# Design review: a nanobody against a DUF4440 domain-containing protein

The target is a bacterial DUF4440 domain-containing protein.

Target sequence: MEAIRAAMDHLIDRATNYDIDALQSIYHDDFHTTLVAPDSTVTTFNKQEFIEHFRKQADAGKHQLNTWAEWHDFHILGDTGVSVLTRKHSGMNNQEMKLLCNIEWRFEDGRWQVLREAIFMQPLDS

Starting nanobody, numbered sequentially rather than by an antibody scheme: EVQLVESGGGVVQPGGSLRLSCAASGFTFRNYVMYWYRQAAGIERELIAAIFPDGITYYVDSVKGRFTISRDNSENTMYLQMNSLRAEDTGLYYCATLFFDRDRRIRLYWGQGTLVTVSS

This is the structural model for those sequences.
Amino acid sequence: MEAIRAAMDHLIDRATNYDIDALQSIYHDDFHTTLVAPDSTVTTFNKQEFIEHFRKQADAGKHQLNTWAEWHDFHILGDTGVSVLTRKHSGMNNQEMKLLCNIEWRFEDGRWQVLREAIFMQPLDS
Amino acid sequence: EVQLVESGGGVVQPGGSLRLSCAASGFTFRNYVMYWYRQAAGIERELIAAIFPDGITYYVDSVKGRFTISRDNSENTMYLQMNSLRAEDTGLYYCATLFFDRDRRIRLYWGQGTLVTVSS
């Protein structure tokens, strides 16, 4: 239990600081994510596409992402973990967004790795 | 075949320092997240610090700023530098890691522990 919470904190810390090398180790090679926009538009990224998005943001000099996270639930079944959290995506003059995230984890090579992510974006206070 | 051997425990005055070591063998140490747990008398073991393969660290609030976890992947060794020790830090200190064992469950594997006593 504590170990997977440490892995979750590690993910947020490295991702919000655009640590590309760390993200290569945190995300499983078979990773993909599904992003659902407020208008229900669905976009899917594989690992390479997802990490390239972080690389582009880092190259553009973007500030650290919002580090706020609220962990609601997590379960472990065999080598699989599932966690549910809420994140905030904030900008200077942009409306803050609430991200409801479901993360599927796989224990492999001595560590928890992110295998799948489903992200539902909503305006804050929706 | 997996072995974790802690050392460096001892008796120290409040405000003092100790450095614990964990020698690891029987697995590919550099790939594993490594942990320090402690157990005070009469309570369950608690996680106090973790170090990831990339060197990034995690600490519980009660030790943050006083303890420093580190690893040397070339020597298969993890360390815990403990500064500003308090009486409540007294206990058995275990290094640990997670394995996926033969019965398809993830288990914490840890050594015998090393005793730290902080006494006035």

Every structure and outcome here reflects how a prediction model sees the interface, and none comes from a laboratory measurement.

## Step 1: Tyr35→Phe

This substitution removes a hydroxyl from the binder's CDR1. The starting design cannot be placed reliably on the target, so Tyr35 has no known partners. Computed binding goes down, and the starting design remains the baseline. The variant's placement is also uncertain, leaving no contacts to explain the loss.

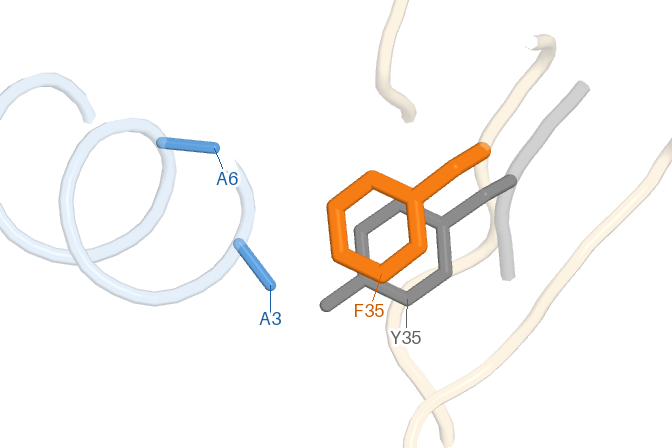
Tyr35→Phe with target Ala3 and Ala6, showing the old side chain in gray, the new one in orange and target residues in blue. These views use one predicted model apiece and draw its polar contacts as dashes; the text follows the consensus of the predictions, so the two can differ.

## Step 2: Val33→Glu

Binder Val33, a small hydrophobic CDR1 residue with undefined contacts, becomes a longer, acidic one. The substitution is predicted to be damaging and is dropped. Burying a charge can be costly, but without a dependable pose that is only a guess.

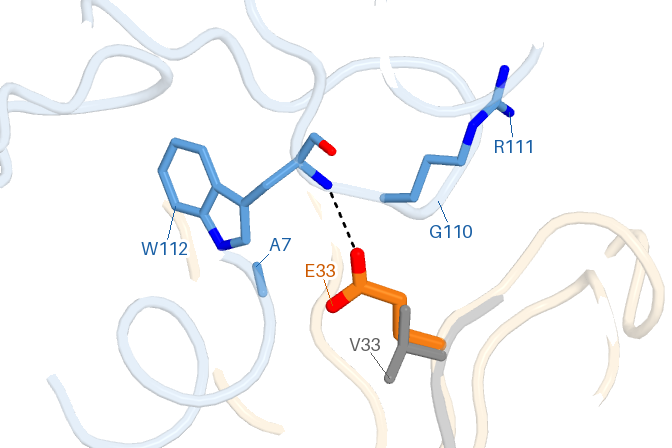
Val33→Glu with target Ala7, Gly110, Arg111 and Trp112.

## Step 3: Tyr32→Arg

A flexible, positive side chain replaces the ring of binder Tyr32 in CDR1, whose partners are likewise unknown. The variant is expected to be a weaker binder, so tyrosine stays. No clear binding mode emerges to show why.

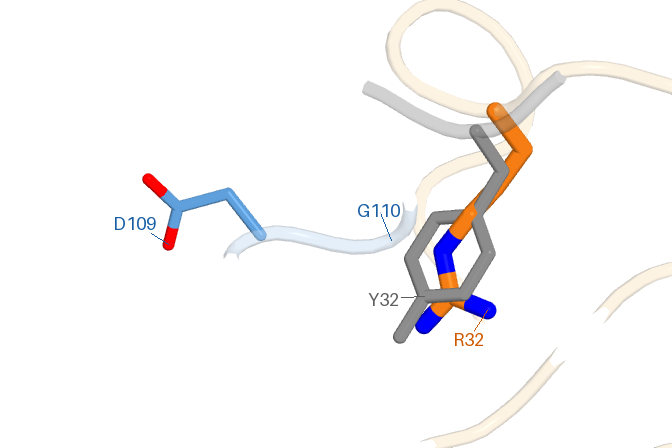
Tyr32→Arg with target Asp109 and Gly110.

## Step 4: Phe100→Arg

In the binder's CDR3, Phe100, which has no assignable contacts, gives way to a positively charged residue. The modelled interface improves greatly, and this variant becomes the baseline.

The nanobody now has a defined pose. Its Arg100 lies against target Asp79 and Phe107, forming a salt bridge with the former and a hydrogen bond to the backbone of the latter. Arginine probably suits this spot because its long stem provides packing surface while its charged tip ties a target loop to a strand, through bonds that a phenyl ring cannot make.

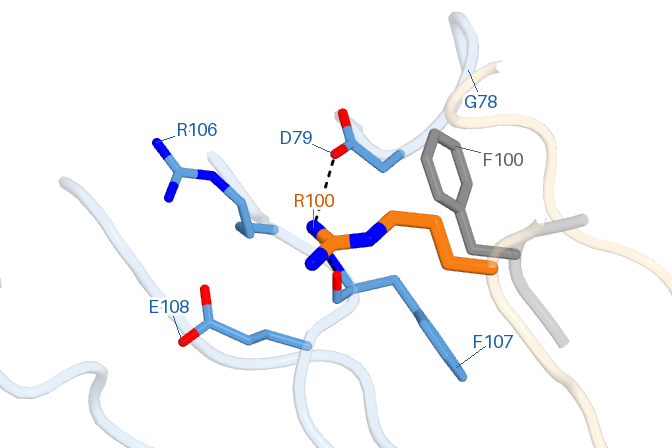
Phe100→Arg with target Gly78, Asp79, Arg106, Phe107 and Glu108.

## Step 5: Tyr32→His and Arg105→Thr

Binder Tyr32 in CDR1 rests against target Gly110, while binder Arg105 in CDR3 only grazes target Gly78. Together, the substitutions are expected to enhance affinity, and both enter the baseline.

His32 keeps the Gly110 contact, and Thr105 has no consistent partner. Nearby, binder Asn31 loses its hydrogen bond and packing with target Asp109. These changes do not account for the gain, and neither substitution can be credited alone.

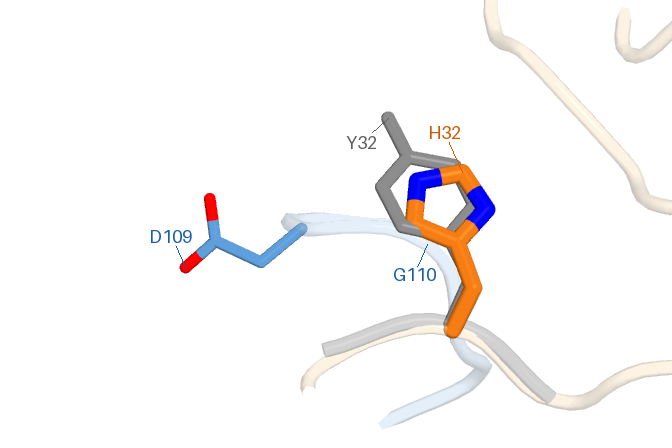
Tyr32→His with target Asp109 and Gly110.

## Step 6: Asp54→Met

Binder Asp54 in CDR2 hydrogen-bonds to target His10 but sits near the like charge of target Asp19. With uncharged methionine in its place, computed binding is essentially unchanged, and the baseline keeps aspartate.

The nanobody adopts a different pose, in which Met54 just brushes target His75. Relief of repulsion might offset the lost hydrogen bond, but the shift prevents a simple comparison of the side chains.

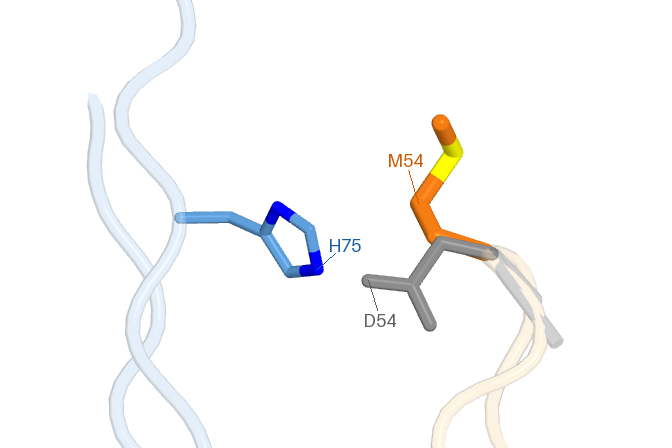
Asp54→Met with target His75, the old binder overlaid on the new pose.

## Step 7: Arg104→Glu and Ile106→Tyr

Both positions are in CDR3. Binder Arg104 meets target Asp79 through packing, a salt bridge and a hydrogen bond between backbones, while binder Ile106 nestles against target Asp79, Phe107 and Trp112. The modelled interface deteriorates sharply, and neither substitution is kept.

Glu104 makes only glancing contact with target Gly78. Tyr106 still meets the aromatic pair but trades Asp79 for target Ile76, and binder Arg100 loses its hydrogen bond to Phe107. Repulsion between Glu104 and Asp79, displacement of the loop by the bulkier tyrosine, or both could be responsible.

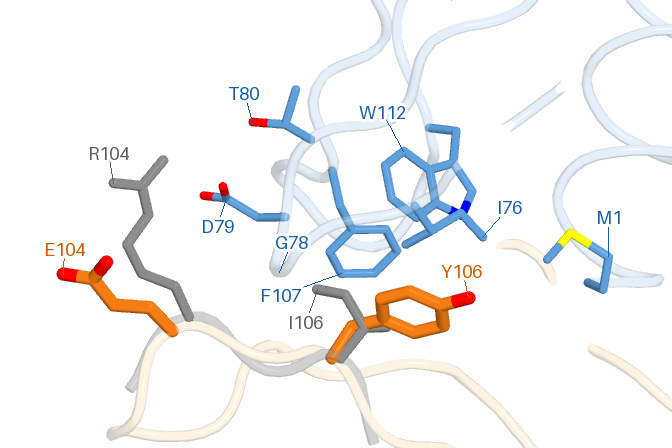
Arg104→Glu and Ile106→Tyr with target residues including Ile76, Gly78, Asp79, Phe107 and Trp112.

## Step 8: Phe52→Trp

This substitution enlarges the ring of binder Phe52 in CDR2, which lies across Ala6, Ala7 and His10 of a target helix. It is expected to reduce affinity, so the baseline stands. Trp52 retains Ala6 and His10 but no longer touches Ala7, suggesting that the smaller ring sits more evenly on this surface.

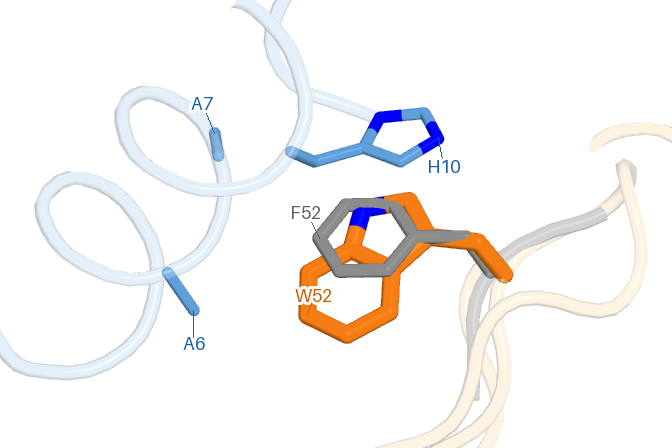
Phe52→Trp with target Ala6, Ala7 and His10.

## Step 9: Arg100→Ile

A branched hydrophobic residue replaces binder Arg100, which links target Asp79 and Phe107. Computed binding falls, and arginine is retained.

Ile100 still touches Asp79 but loses the salt bridge and all contact with Phe107. Elsewhere in CDR3, Arg104 stops packing against Asp79, and Ile106 picks up target Gly78. Since phenylalanine and isoleucine both fare worse than arginine, position 100 seems to need charge and hydrogen bonding as well as bulk.

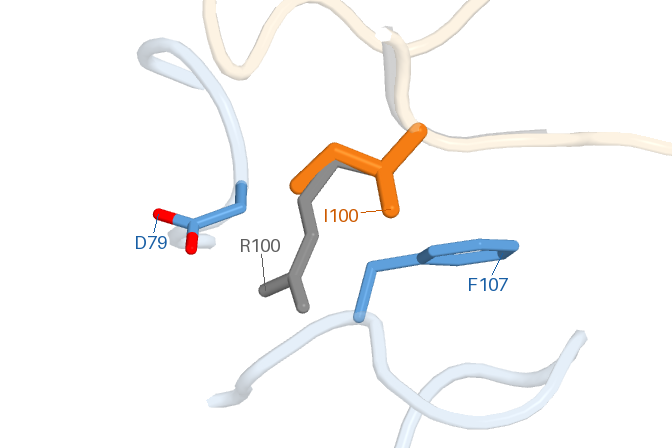
Arg100→Ile with target Asp79 and Phe107.

## Step 10: Arg104→Lys

Binder Arg104, which engages both the backbone and side chain of target Asp79, is exchanged for another positive residue. The substitution is predicted to be tolerated, with no real gain or loss, and the baseline keeps arginine.

Lys104 preserves the packing and backbone hydrogen bond but forms no salt bridge. That particular bridge therefore appears to contribute little.

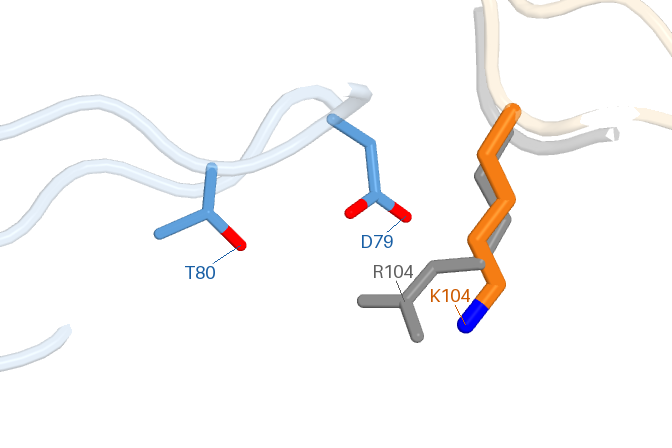
Arg104→Lys with target Asp79 and Thr80.

## Step 11: Ile106→His

Binder Ile106, in contact with target Asp79, Phe107 and Trp112, becomes a flat, more polar residue. This variant is expected to be a much weaker binder and is set aside.

His106 holds on to Trp112 alone. Binder Arg100 loses its hydrogen bond to Phe107, and binder Arg104 its packing against Asp79. Isoleucine probably fits the aromatic patch in a way that positions the rest of CDR3. The same Arg100 bond disappears in the tyrosine-containing variant of step 7, which is consistent with this reading.

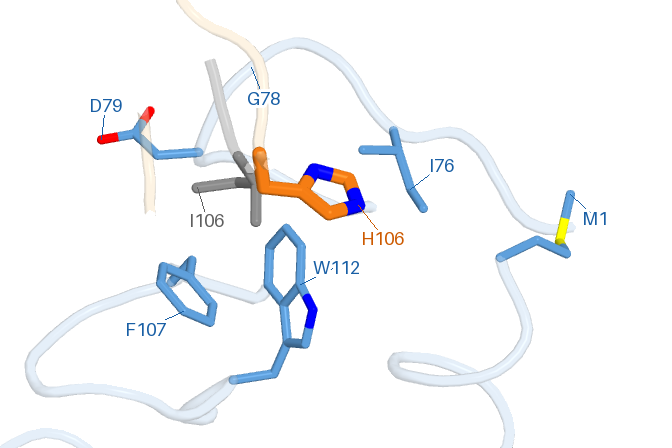
Ile106→His with target residues including Asp79, Phe107 and Trp112.

## Step 12: Val33→Ile

In the baseline, binder Val33 leans on target Arg111, and its backbone hydrogen-bonds to that of target Gly110. Isoleucine adds one carbon. The substitution is predicted to be severely damaging, so valine stays.

Ile33 makes the same contacts, which leaves the size of the loss unexplained. Limited room beside the target loop is one possibility.

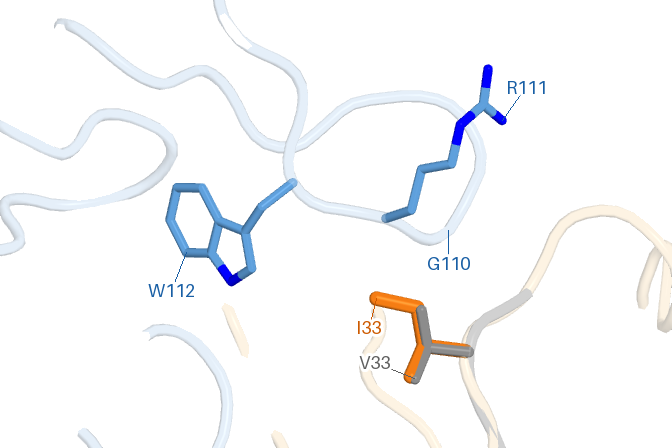
Val33→Ile with target Gly110, Arg111 and Trp112.

## Step 13: Thr57→Ala

Binder Thr57 in CDR2 has no persistent contact with the target. Trimming it to alanine is predicted to be advantageous, and the substitution joins the baseline.

Ala57 has no regular partner either, so any effect is presumably indirect. It may alter how its neighbours, binder Ile56 and Tyr58, are presented to the target, although the contacts do not establish this.

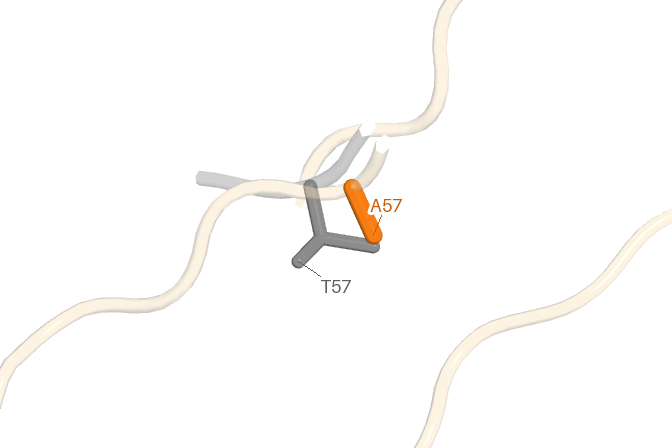
Thr57→Ala, with no target residue near enough to be drawn.

## Step 14: Asp54→Val

Binder Asp54, still bonded to target His10 and close to target Asp19, becomes a branched nonpolar residue. Computed binding drops steeply, and the baseline is unchanged.

The pose shifts, bringing Val54 against target His75. Methionine also moves the nanobody, so the His10 hydrogen bond may help set its orientation. Losing that bond is unlikely to explain the whole penalty, however, because methionine is tolerated in the earlier baseline.

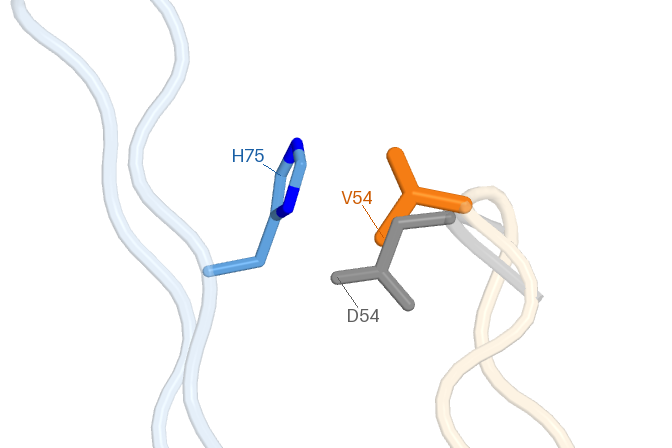
Asp54→Val with target His75, the old binder superimposed on the new pose.

## Step 15: Asp54→Phe and Ile56→Leu

An aromatic ring replaces binder Asp54, the hydrogen-bond partner of target His10. Binder Ile56, which rests on target His10 and Arg14, changes its branching. The pair is expected to reduce affinity substantially and is not carried forward.

Leu56 keeps the same partners, whereas Phe54 gives up the hydrogen bond and settles against target Asp21, Ala22 and Ser25. The new packing may be a poor exchange, but a cost from leucine cannot be excluded.

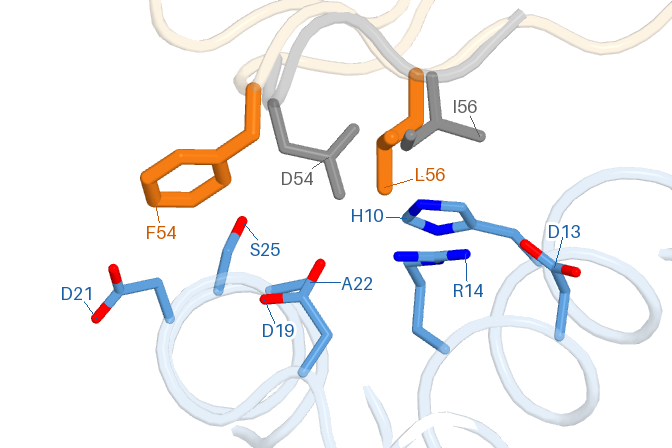
Asp54→Phe and Ile56→Leu with target residues including His10, Arg14, Asp21, Ala22 and Ser25.

## Step 16: Phe52→Thr and Arg104→Ile

Binder Phe52 covers target Ala6, Ala7 and His10. Binder Arg104 has packing and a backbone hydrogen bond with target Asp79, though no salt bridge in this baseline. With both replaced, the modelled interface deteriorates badly, and the substitutions are discarded.

The nanobody can no longer be placed with confidence. Disturbing CDR2 and CDR3 together plausibly loosens two separate footholds, but their shares of the loss cannot be separated.

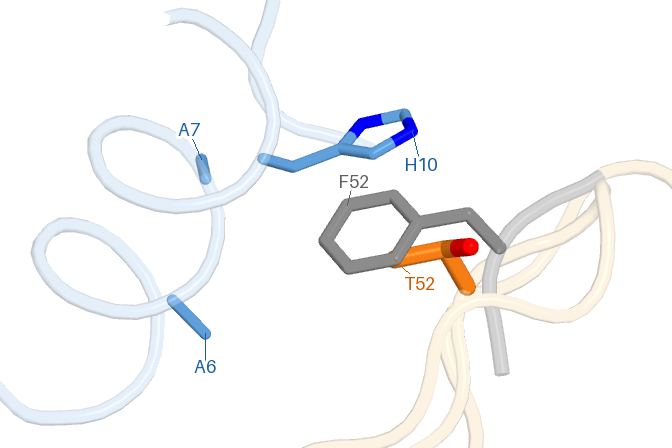
Phe52→Thr with target Ala6, Ala7 and His10.

## The best design

The best design carries Tyr32→His, Thr57→Ala, Phe100→Arg and Arg105→Thr. It is expected to be a much stronger binder than the start, and its interface is predicted with moderate confidence.

Final sequence: EVQLVESGGGVVQPGGSLRLSCAASGFTFRNHVMYWYRQAAGIERELIAAIFPDGIAYYVDSVKGRFTISRDNSENTMYLQMNSLRAEDTGLYYCATLFRDRDRTIRLYWGQGTLVTVSS

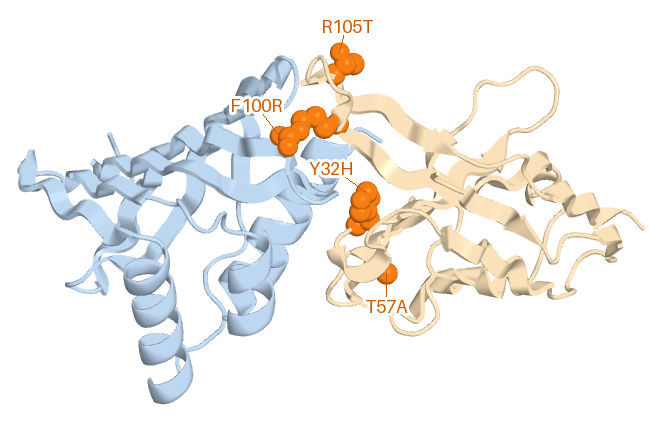
The whole final complex, with the target in pale blue, the binder in pale orange and side chains that differ from the start as orange spheres.

## What this target wants from a binder

In CDR3, the predictions favor arginine at position 100, pairing with target Asp79 and bonding to the backbone of target Phe107. They also favor a branched aliphatic residue, isoleucine, at 106 against target Phe107 and Trp112, with binder Leu98 adding to the packing. Position 104 accepts arginine or lysine, both of which preserve the backbone bond to Asp79.

In CDR2, the preferred arrangement places Phe52 across target Ala6, Ala7 and His10, with binder Ile56 and Tyr58 also gathered around that histidine. Binder Asp54 hydrogen-bonds to it, and none of the nonpolar replacements tried does better, despite the nearby target Asp19. Alanine is favored over threonine at 57.

In CDR1, the predictions favor compact Val33, which joins binder Asn31 and His32 along the target loop at Gly110 and Arg111. His32 and CDR3's Thr105 are supported only as a pair.

The models argue against extra bulk at binder positions 33 and 52, hydrophobic replacements at 100, histidine at 106 and valine at 54. Tyrosine at 106, phenylalanine at 54, threonine at 52 and loss of the positive charge at 104 also warrant caution, though each is tested only alongside another substitution.